Engineer: The target is an LRRNT domain-containing protein from Spiruromorpha, possibly a single domain: MSQMINFNLFATFYLSVILPTIHGYVFPCLDECQCDTDDEVIYCHNGRRTTLELPDIRLRGFIVIGLTNNAIEKLPDEKSILELFPDLMAIDVEGNAQFDCESLKGYKKIKICDFQCQVNKHYKILYNYVVKLWKILKMKYDDIDKEKIIKDVKDFFVNIAKKIEELHTK

The starting design is a 71-residue minibinder: MDDELREFLRLFRQAWELRRFLPGGPIHRQYQRDKAAAASGPGTPAERARRVRRVRRARRRDLIAFIRRLP

Predicted structure:
């Protein structure tokens, strides 16, 4: 009568407490993200987030946060992130069209993956190279639009990154 | 090749290689397949769990080592 509870309670305790401790588990976290303790990754892809939501408690054991294809404009400061994600090493912010690359200025430890910021950071190098090519081509051809070439090169690198990301997600 | 262009291509390639390790990238997908194969292979539950941990540790080691080599 009242003695039939021990076996089910032990199994429930084992499956909910002991087994995840041994094998890792996935749980919902932050703003509709998936925290995967086995992969050590927080999956926050394909949402409408405007920032990285910081948790109320420290989340240890996560190396990567994936924030691709959201509406992130800024990340919190690096110190605030590392306080709550002490093991974090990388954040992927690709596909956030309004992302402010200047917000990364103080980041020293966490690696941020964003091809658009890399292109924008090195625009001067691209511009100088296109100007050199334009001078060579102008000597051979009269009707070349330098500013269109520069835009097309920038768009090419950004588009390649998006195309490859699409192939890798399928 | 101009030294400035060479530096840009180097940084772009580094960002490319990092994405290969991150979620949605081919190295990360291969890790997911290797983990699934280790979990569903022969043996006791304890043996399968040990193989999964080995796959996870190897991926963790490789990812951390790669990130630490970045400038």
């Amino acid at each position: 009568m009242s003695q039939m509870i021990n076996f089910n309670l032990f199994a429930t305790f084992y499956l909910s407490v002991i087994l995840p401790t041994i094998h890792g588990y996935v749980f919902p976290c932050l703003d509709e993200c998936q925290c995967d303790t086995d992969d050590e990754v927080i999956y926050c892809h394909n949402g409408r987030r405007t920032t990285l939501e910081l948790p109320d408690i420290r989340l240890r054991g996560f190396i990567v946060i994936g924030l691709t294809n959201n509406a992130i404009e800024k990340l919190p400061d690096e110190k605030s992130i590392l306080e709550l994600f002490p093991d974090l090493m990388a954040i992927d912010v690709e596909g956030n069209a309004q992302f402010d690359c200047e917000s990364l200025k103080g980041y020293k430890k966490i690696k941020i993956c964003d091809f658009q910021c890399q292109v924008n950071k090195h625009y001067k190098i691209l511009y100088n190279y296109v100007v050199k090519l334009w001078k060579i081509l102008k000597m051979k051809y009269d009707d070349i639009d330098k500013e269109k070439i520069i835009k097309d090169v920038k768009d090419f690198f950004v588009n390649i990154a998006k195309k490859i990301e699409e192939l890798h997600t399928k | 090749m101009d030294d400035e262009l060479r530096e840009f291509l180097r940084l772009f390639r580094q960002a490319w290689e990092l994405r290969r390790f991150l979620p949605g990238g081919p190295i990360h997908r291969q890790y997911q397949r290797d983990k699934a194969a280790a979990a569903s292979g022969p043996g006791t539950p304890a043996e399968r769990a040990r193989r999964v941990r080995r796959v996870r540790r190897a991926r963790r080691r490789d990812l951390i080592a790669f990130i630490r080599r970045l400038p």

How does it sit?

Analyst: All structures and outcomes here are computed, not measured. Binder helix 1 lies along target residues from Cys113 to Tyr129, and the following loop touches target Tyr43 and Val64. Helices 2 and 3 meet the target's acidic Asp38, Asp39 and Glu40, with helix 3 continuing over Met89.

Engineer: The first step changes binder phenylalanine 12 to leucine, tryptophan 16 to tyrosine and tyrosine 31 to histidine. The first two touch target Phe115; the third hydrogen-bonds to Asp39. How is the favourability of binding affected?

Analyst: It is predicted to fall sharply, leaving no reliable pose. Smaller side chains may cover these sites less well. The start remains the reference, the best design so far, on which each step builds.

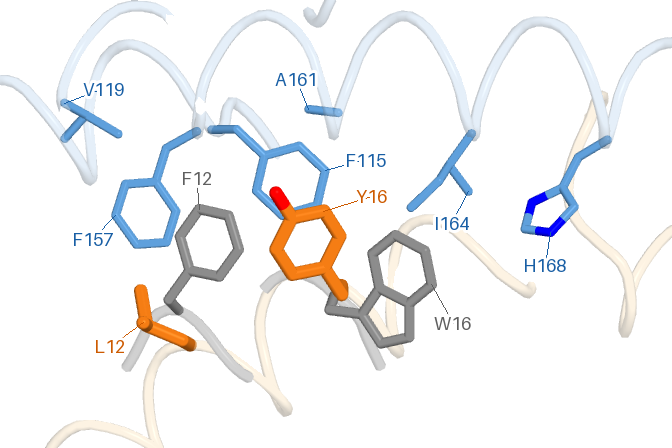
Tryptophan 16 to tyrosine and phenylalanine 12 to leucine, overlaid on the earlier pose near target Phe115 and Ile164, with old side chains gray, new ones orange and target residues blue. Only one of the repeated predictions is pictured each time, with dashes for its possible hydrogen bonds; some don't hold up in repeat predictions, and the text doesn't count them.

Engineer: Would phenylalanine 8 to tyrosine, arginine 19 to tryptophan and arginine 60 to phenylalanine strengthen the grip? Respectively, they touch target His122 and Leu126, Asp92 and Glu94, and Glu40.

Analyst: No, the predicted grip is far weaker, with no dependable placement. Removing two salt-bridging arginines is a plausible cause.

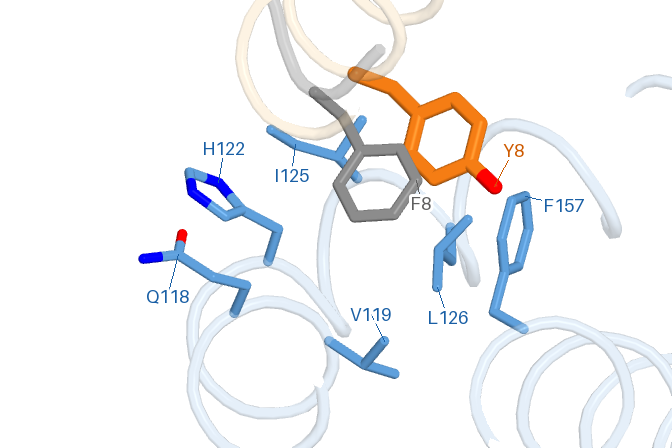
Phenylalanine 8 to tyrosine, overlaid on the earlier pose near target His122 and Leu126.

Engineer: Is arginine 29 to serine with isoleucine 64 to leucine a gain-of-binding variant? The arginine hydrogen-bonds to target His168's backbone; the isoleucine touches Met89.

Analyst: No, it loses predicted binding. Binder Leu64 still meets target Met89, but Ser29 has no steady partner, perhaps being too short.

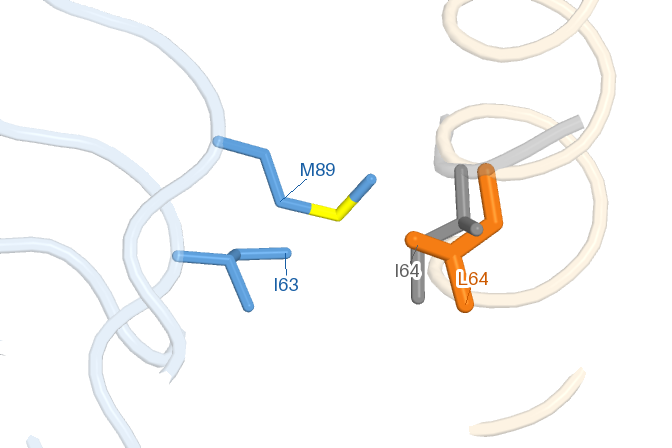
Isoleucine 64 to leucine beside target Ile63 and Met89.

Engineer: Take phenylalanine 8 to leucine, leucine 18 to tryptophan and isoleucine 64 to valine, now against target His122, Cys113 and Met89 respectively. True or false: binding changes very little.

Analyst: True, as modelled, so the reference stays. The pose shifts, and binder Trp18 spans target Cys113 to Phe115 plus Gln118. Contacts lost by binder Trp16, Arg19 and Leu22 may offset that.

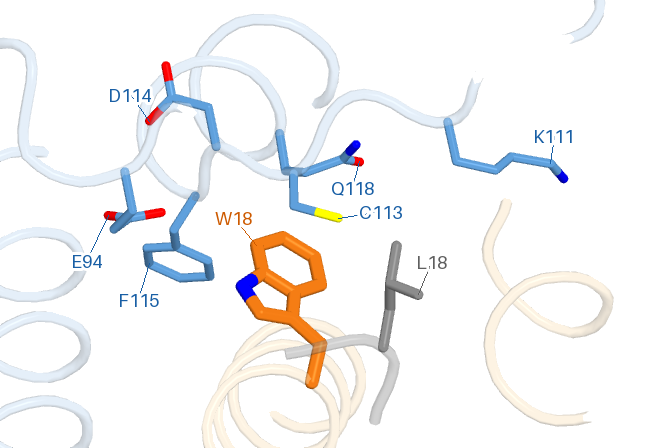
Leucine 18 to tryptophan near target Cys113, Phe115 and Gln118.

Engineer: Arginine 29 to lysine and arginine 60 to isoleucine, where the arginines engage target His168 and Glu40: worth it?

Analyst: Probably not; predicted binding drops steeply and the pose becomes uncertain. Isoleucine cannot form the salt bridge, which may contribute.

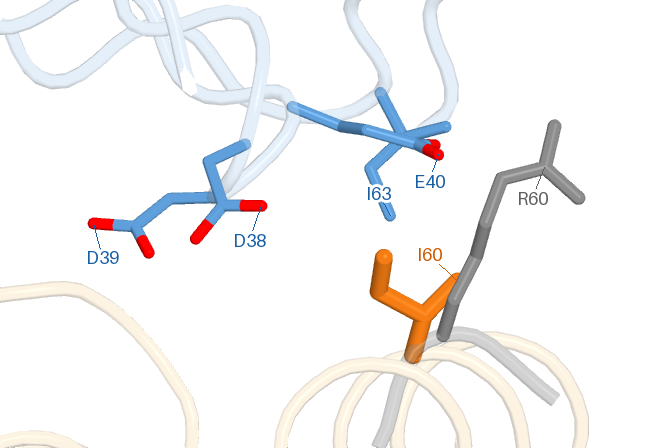
Arginine 60 to isoleucine near target Glu40 and Ile63.

Engineer: Are lysine 35 to tyrosine and arginine 59 to asparagine likely to hurt? The lysine pairs with target Asp38 and Asp39; the arginine bonds to Asp39's backbone.

Analyst: Yes, severely, in the prediction. No clear pose emerges, possibly because two positive charges facing an acidic loop are gone.

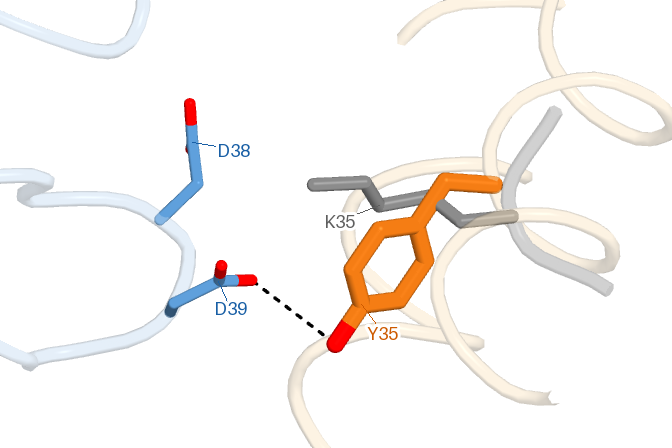
Lysine 35 to tyrosine beside target Asp38 and Asp39.

Engineer: How do glutamate 4 to leucine and phenylalanine 12 to leucine affect the favourability of binding? The originals rest on target Ile125 and Phe115.

Analyst: Computed favourability goes far down, without a trustworthy pose. Both variants containing binder Leu12 fare badly, suggesting the ring matters, though neither isolates it.

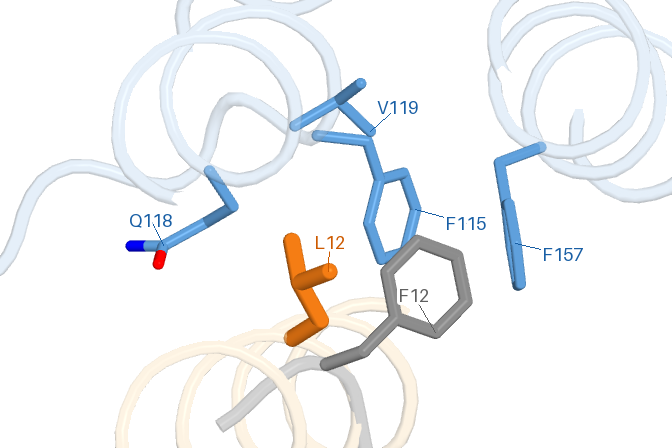
Phenylalanine 12 to leucine, overlaid on the earlier pose near target Phe115 and Val119.

Engineer: Would alanine 49 to tyrosine and isoleucine 64 to valine strengthen the grip? The alanine grazes target His23; the isoleucine touches Met89.

Analyst: Yes, predicted binding strengthens, and this becomes the reference. Binder Val64 keeps target Met89 and Tyr49 has no steady partner, so the contacts don't explain the gain.

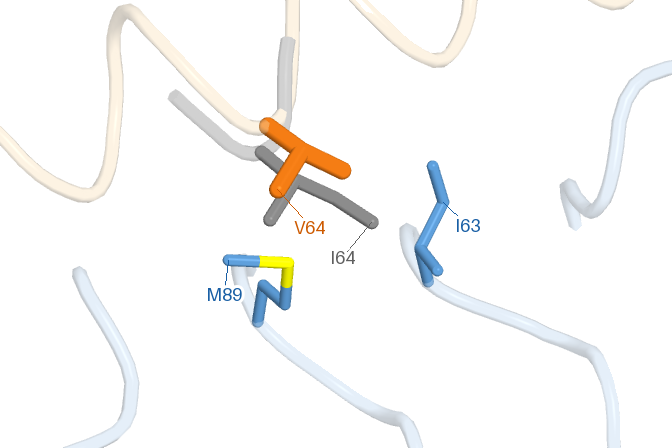
Isoleucine 64 to valine beside target Ile63 and Met89.

Engineer: Do leucine 22 to isoleucine, arginine 60 to glutamate and isoleucine 67 to glutamate gain binding? The leucine sits against target Val64, Asp92 and Cys113; the others meet Glu40 and Met89.

Analyst: No, a large loss is predicted, with placement unresolved. One new glutamate may repel target Glu40, while the other puts charge against nonpolar Met89.

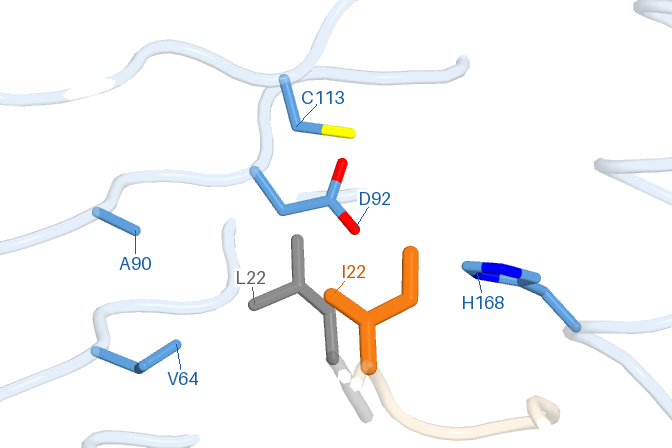
Leucine 22 to isoleucine, overlaid on the earlier pose near target Val64 and Cys113.

Engineer: Arginine 19 to asparagine and arginine 60 to lysine involve the salt bridges to target Asp92, Glu94 and Glu40. True or false: little changes.

Analyst: False; modelled binding deteriorates greatly, and no pose is convincing. Asparagine lacks the charge and reach, and lysine may not reproduce arginine's geometry.

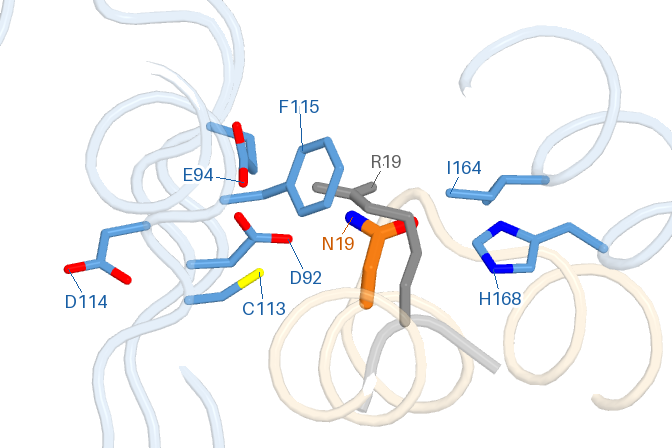
Arginine 19 to asparagine near target Asp92 and Glu94.

Engineer: Consider leucine 22 to serine, tyrosine 31 to phenylalanine and arginine 68 to isoleucine. The leucine touches target Val64, the tyrosine bonds to Asp39, and the arginine brushes Met89. Worth it?

Analyst: Probably not; binding is expected to fall heavily, with no settled pose. Losing leucine's packing or tyrosine's hydroxyl could be responsible.

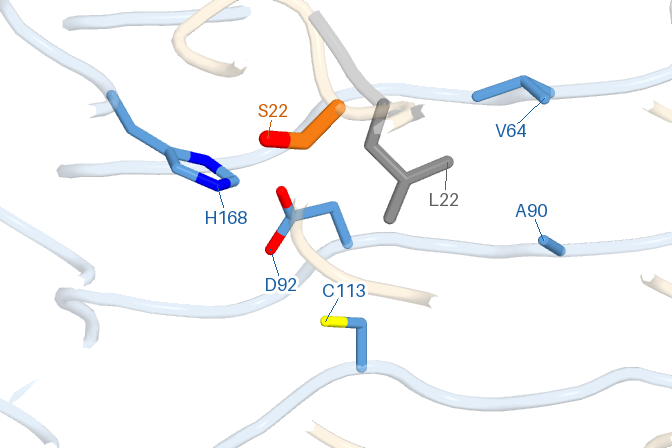
Leucine 22 to serine, overlaid on the earlier pose near target Val64 and Cys113.

Engineer: Would phenylalanine 8 to alanine, leucine 11 to serine and leucine 22 to methionine hurt? The first two lie against the target helix around His122; the third touches Val64, Asp92 and Cys113.

Analyst: No, they are predicted to help, and all three enter the reference. Binder Ser11 hydrogen-bonds to target Gln118, Met22 additionally reaches target Ala90, and Ala8 retains target His122 and Ile125. The new bond and methionine's flexibility may both contribute.

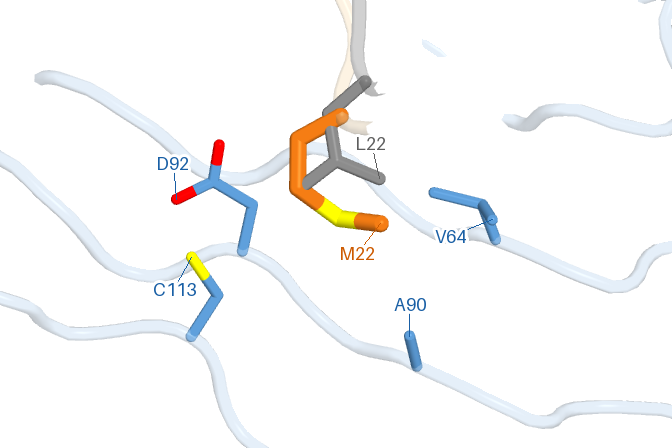
Leucine 22 to methionine among target Val64, Ala90, Asp92 and Cys113.

Engineer: How does favourability respond to serine 11 to phenylalanine, leucine 18 to phenylalanine and proline 23 to valine? The serine bonds to target Gln118, the leucine touches Cys113, and the proline covers Tyr43, His45 and Val64.

Analyst: It goes down in the prediction. Both rings reach target Phe115, but binder Val23 keeps only target Tyr43, and binder Met22 loses target Val64 and Ala90. The added packing may not repay a loosened loop and lost hydrogen bond.

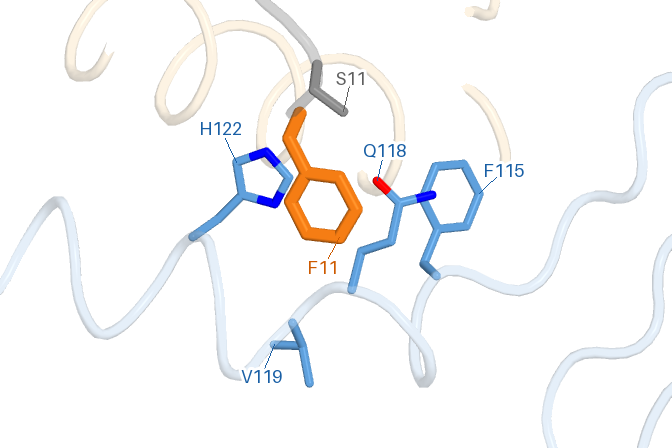
Serine 11 to phenylalanine near target Phe115, Gln118 and His122.

Engineer: Would glutamate 4 to valine, lysine 35 to asparagine and arginine 56 to tyrosine tighten the grip? The glutamate skims target Ile125; both others form salt bridges with Asp38.

Analyst: No, the computed grip weakens. In a different pose, binder Val4 meets target Tyr129, Asn35 bonds to target Asn46, and Tyr56 to target Asp92. The lost salt bridges probably help set the reference orientation.

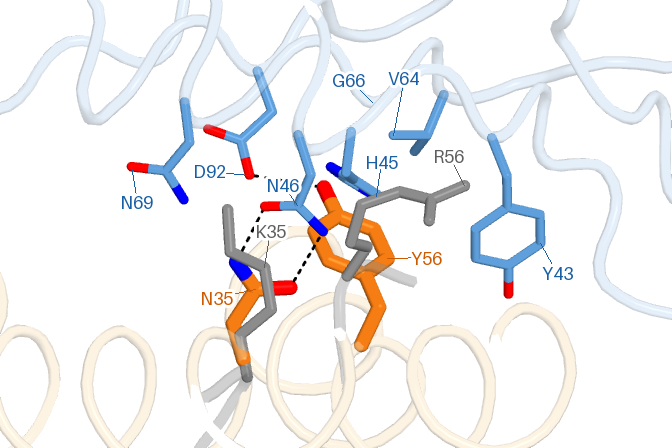
Arginine 56 to tyrosine and lysine 35 to asparagine near target Tyr43, Asn46 and Asp92, with the old binder overlaid on the new pose.

Engineer: Do alanine 8 to methionine, glutamate 17 to methionine and arginine 59 to histidine make a gain-of-binding variant? The alanine touches target His122 and Ile125, the glutamate has no steady partner, and the arginine bonds to Asp39's backbone.

Analyst: Yes, it gains predicted binding and becomes the reference. Binder Met8 adds target Leu126, and Ser11 gains a hydrogen bond to target His122. A snugger fit there may explain it, though binder Met17 and His59, without steady contacts, could act indirectly.

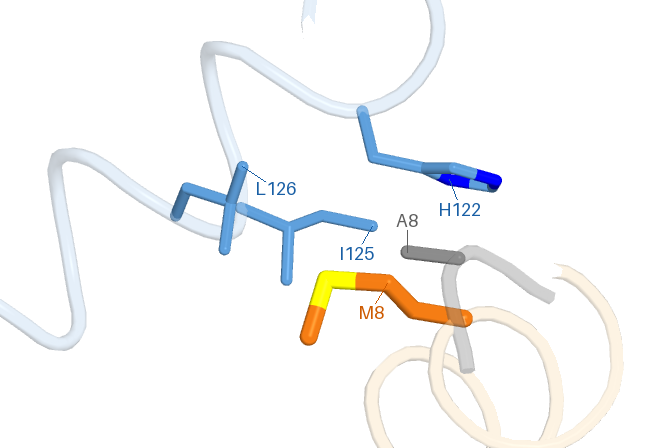
Alanine 8 to methionine beside target His122, Ile125 and Leu126.

Engineer: Take glutamate 4 to glycine, proline 23 to alanine and tyrosine 31 to valine. The glutamate grazes target Ile125, the proline covers Tyr43, His45 and Val64, and the tyrosine bonds to Asp39. True or false: binding hardly changes.

Analyst: False; predicted binding deteriorates. The pose shifts, binder Ala23 keeps only target Tyr43, and binder Val31 has no steady contact. Binder Gly4's backbone bonds to target His122, but binder Ser11 loses both hydrogen bonds. The smaller residues may anchor the binder less well.

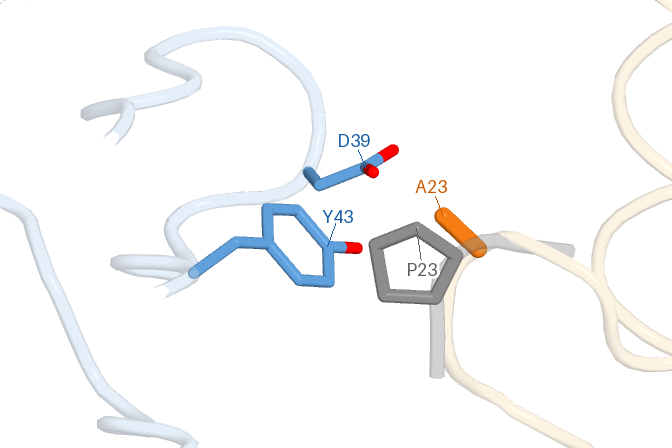
Proline 23 to alanine near target Asp39 and Tyr43, with the old binder overlaid on the new pose.

Engineer: Which design is best overall?

Analyst: The reference carrying binder Met8, Ser11, Met17, Met22, Tyr49, His59 and Val64: MDDELREMLRSFRQAWMLRRFMPGGPIHRQYQRDKAAAASGPGTPAERYRRVRRVRRAHRRDLVAFIRRLP

It is predicted to bind far better than the start, with a confidently modelled interface in which Tyr49 now touches target His23.

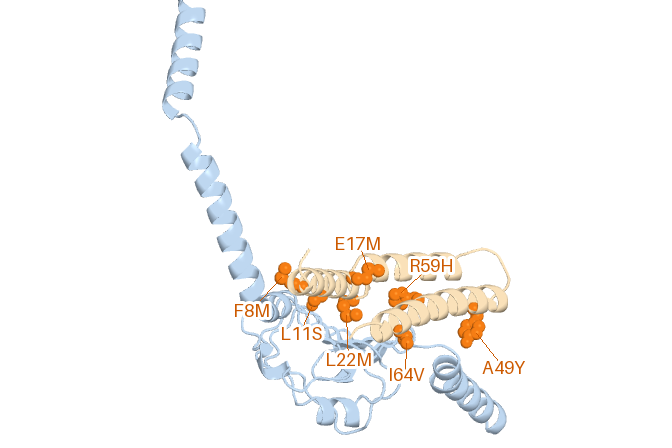
The final complex, with the target pale blue, the binder pale orange and substituted side chains as orange spheres.

Engineer: What does this target want from a binder?

Analyst: The predictions favor positive side chains facing its acids: binder Arg19 at target Asp92, and binder Lys35, Arg56 and Arg60 along target Asp38 to Glu40, supported by binder Tyr31's hydrogen bond. Against the target helix, they favor binder Met8, a small hydrogen-bonding Ser11 and an aromatic Phe12. The target's strands suit nonpolar packing from binder Met22, Pro23, Val64 and Ile67.

Because substitutions come in groups, individual roles are inferred. Still, the predictions argue against removing those salt bridges, shrinking binder Phe12 or replacing Pro23, and larger rings at binder positions 11 and 18 bring more contacts without a predicted gain.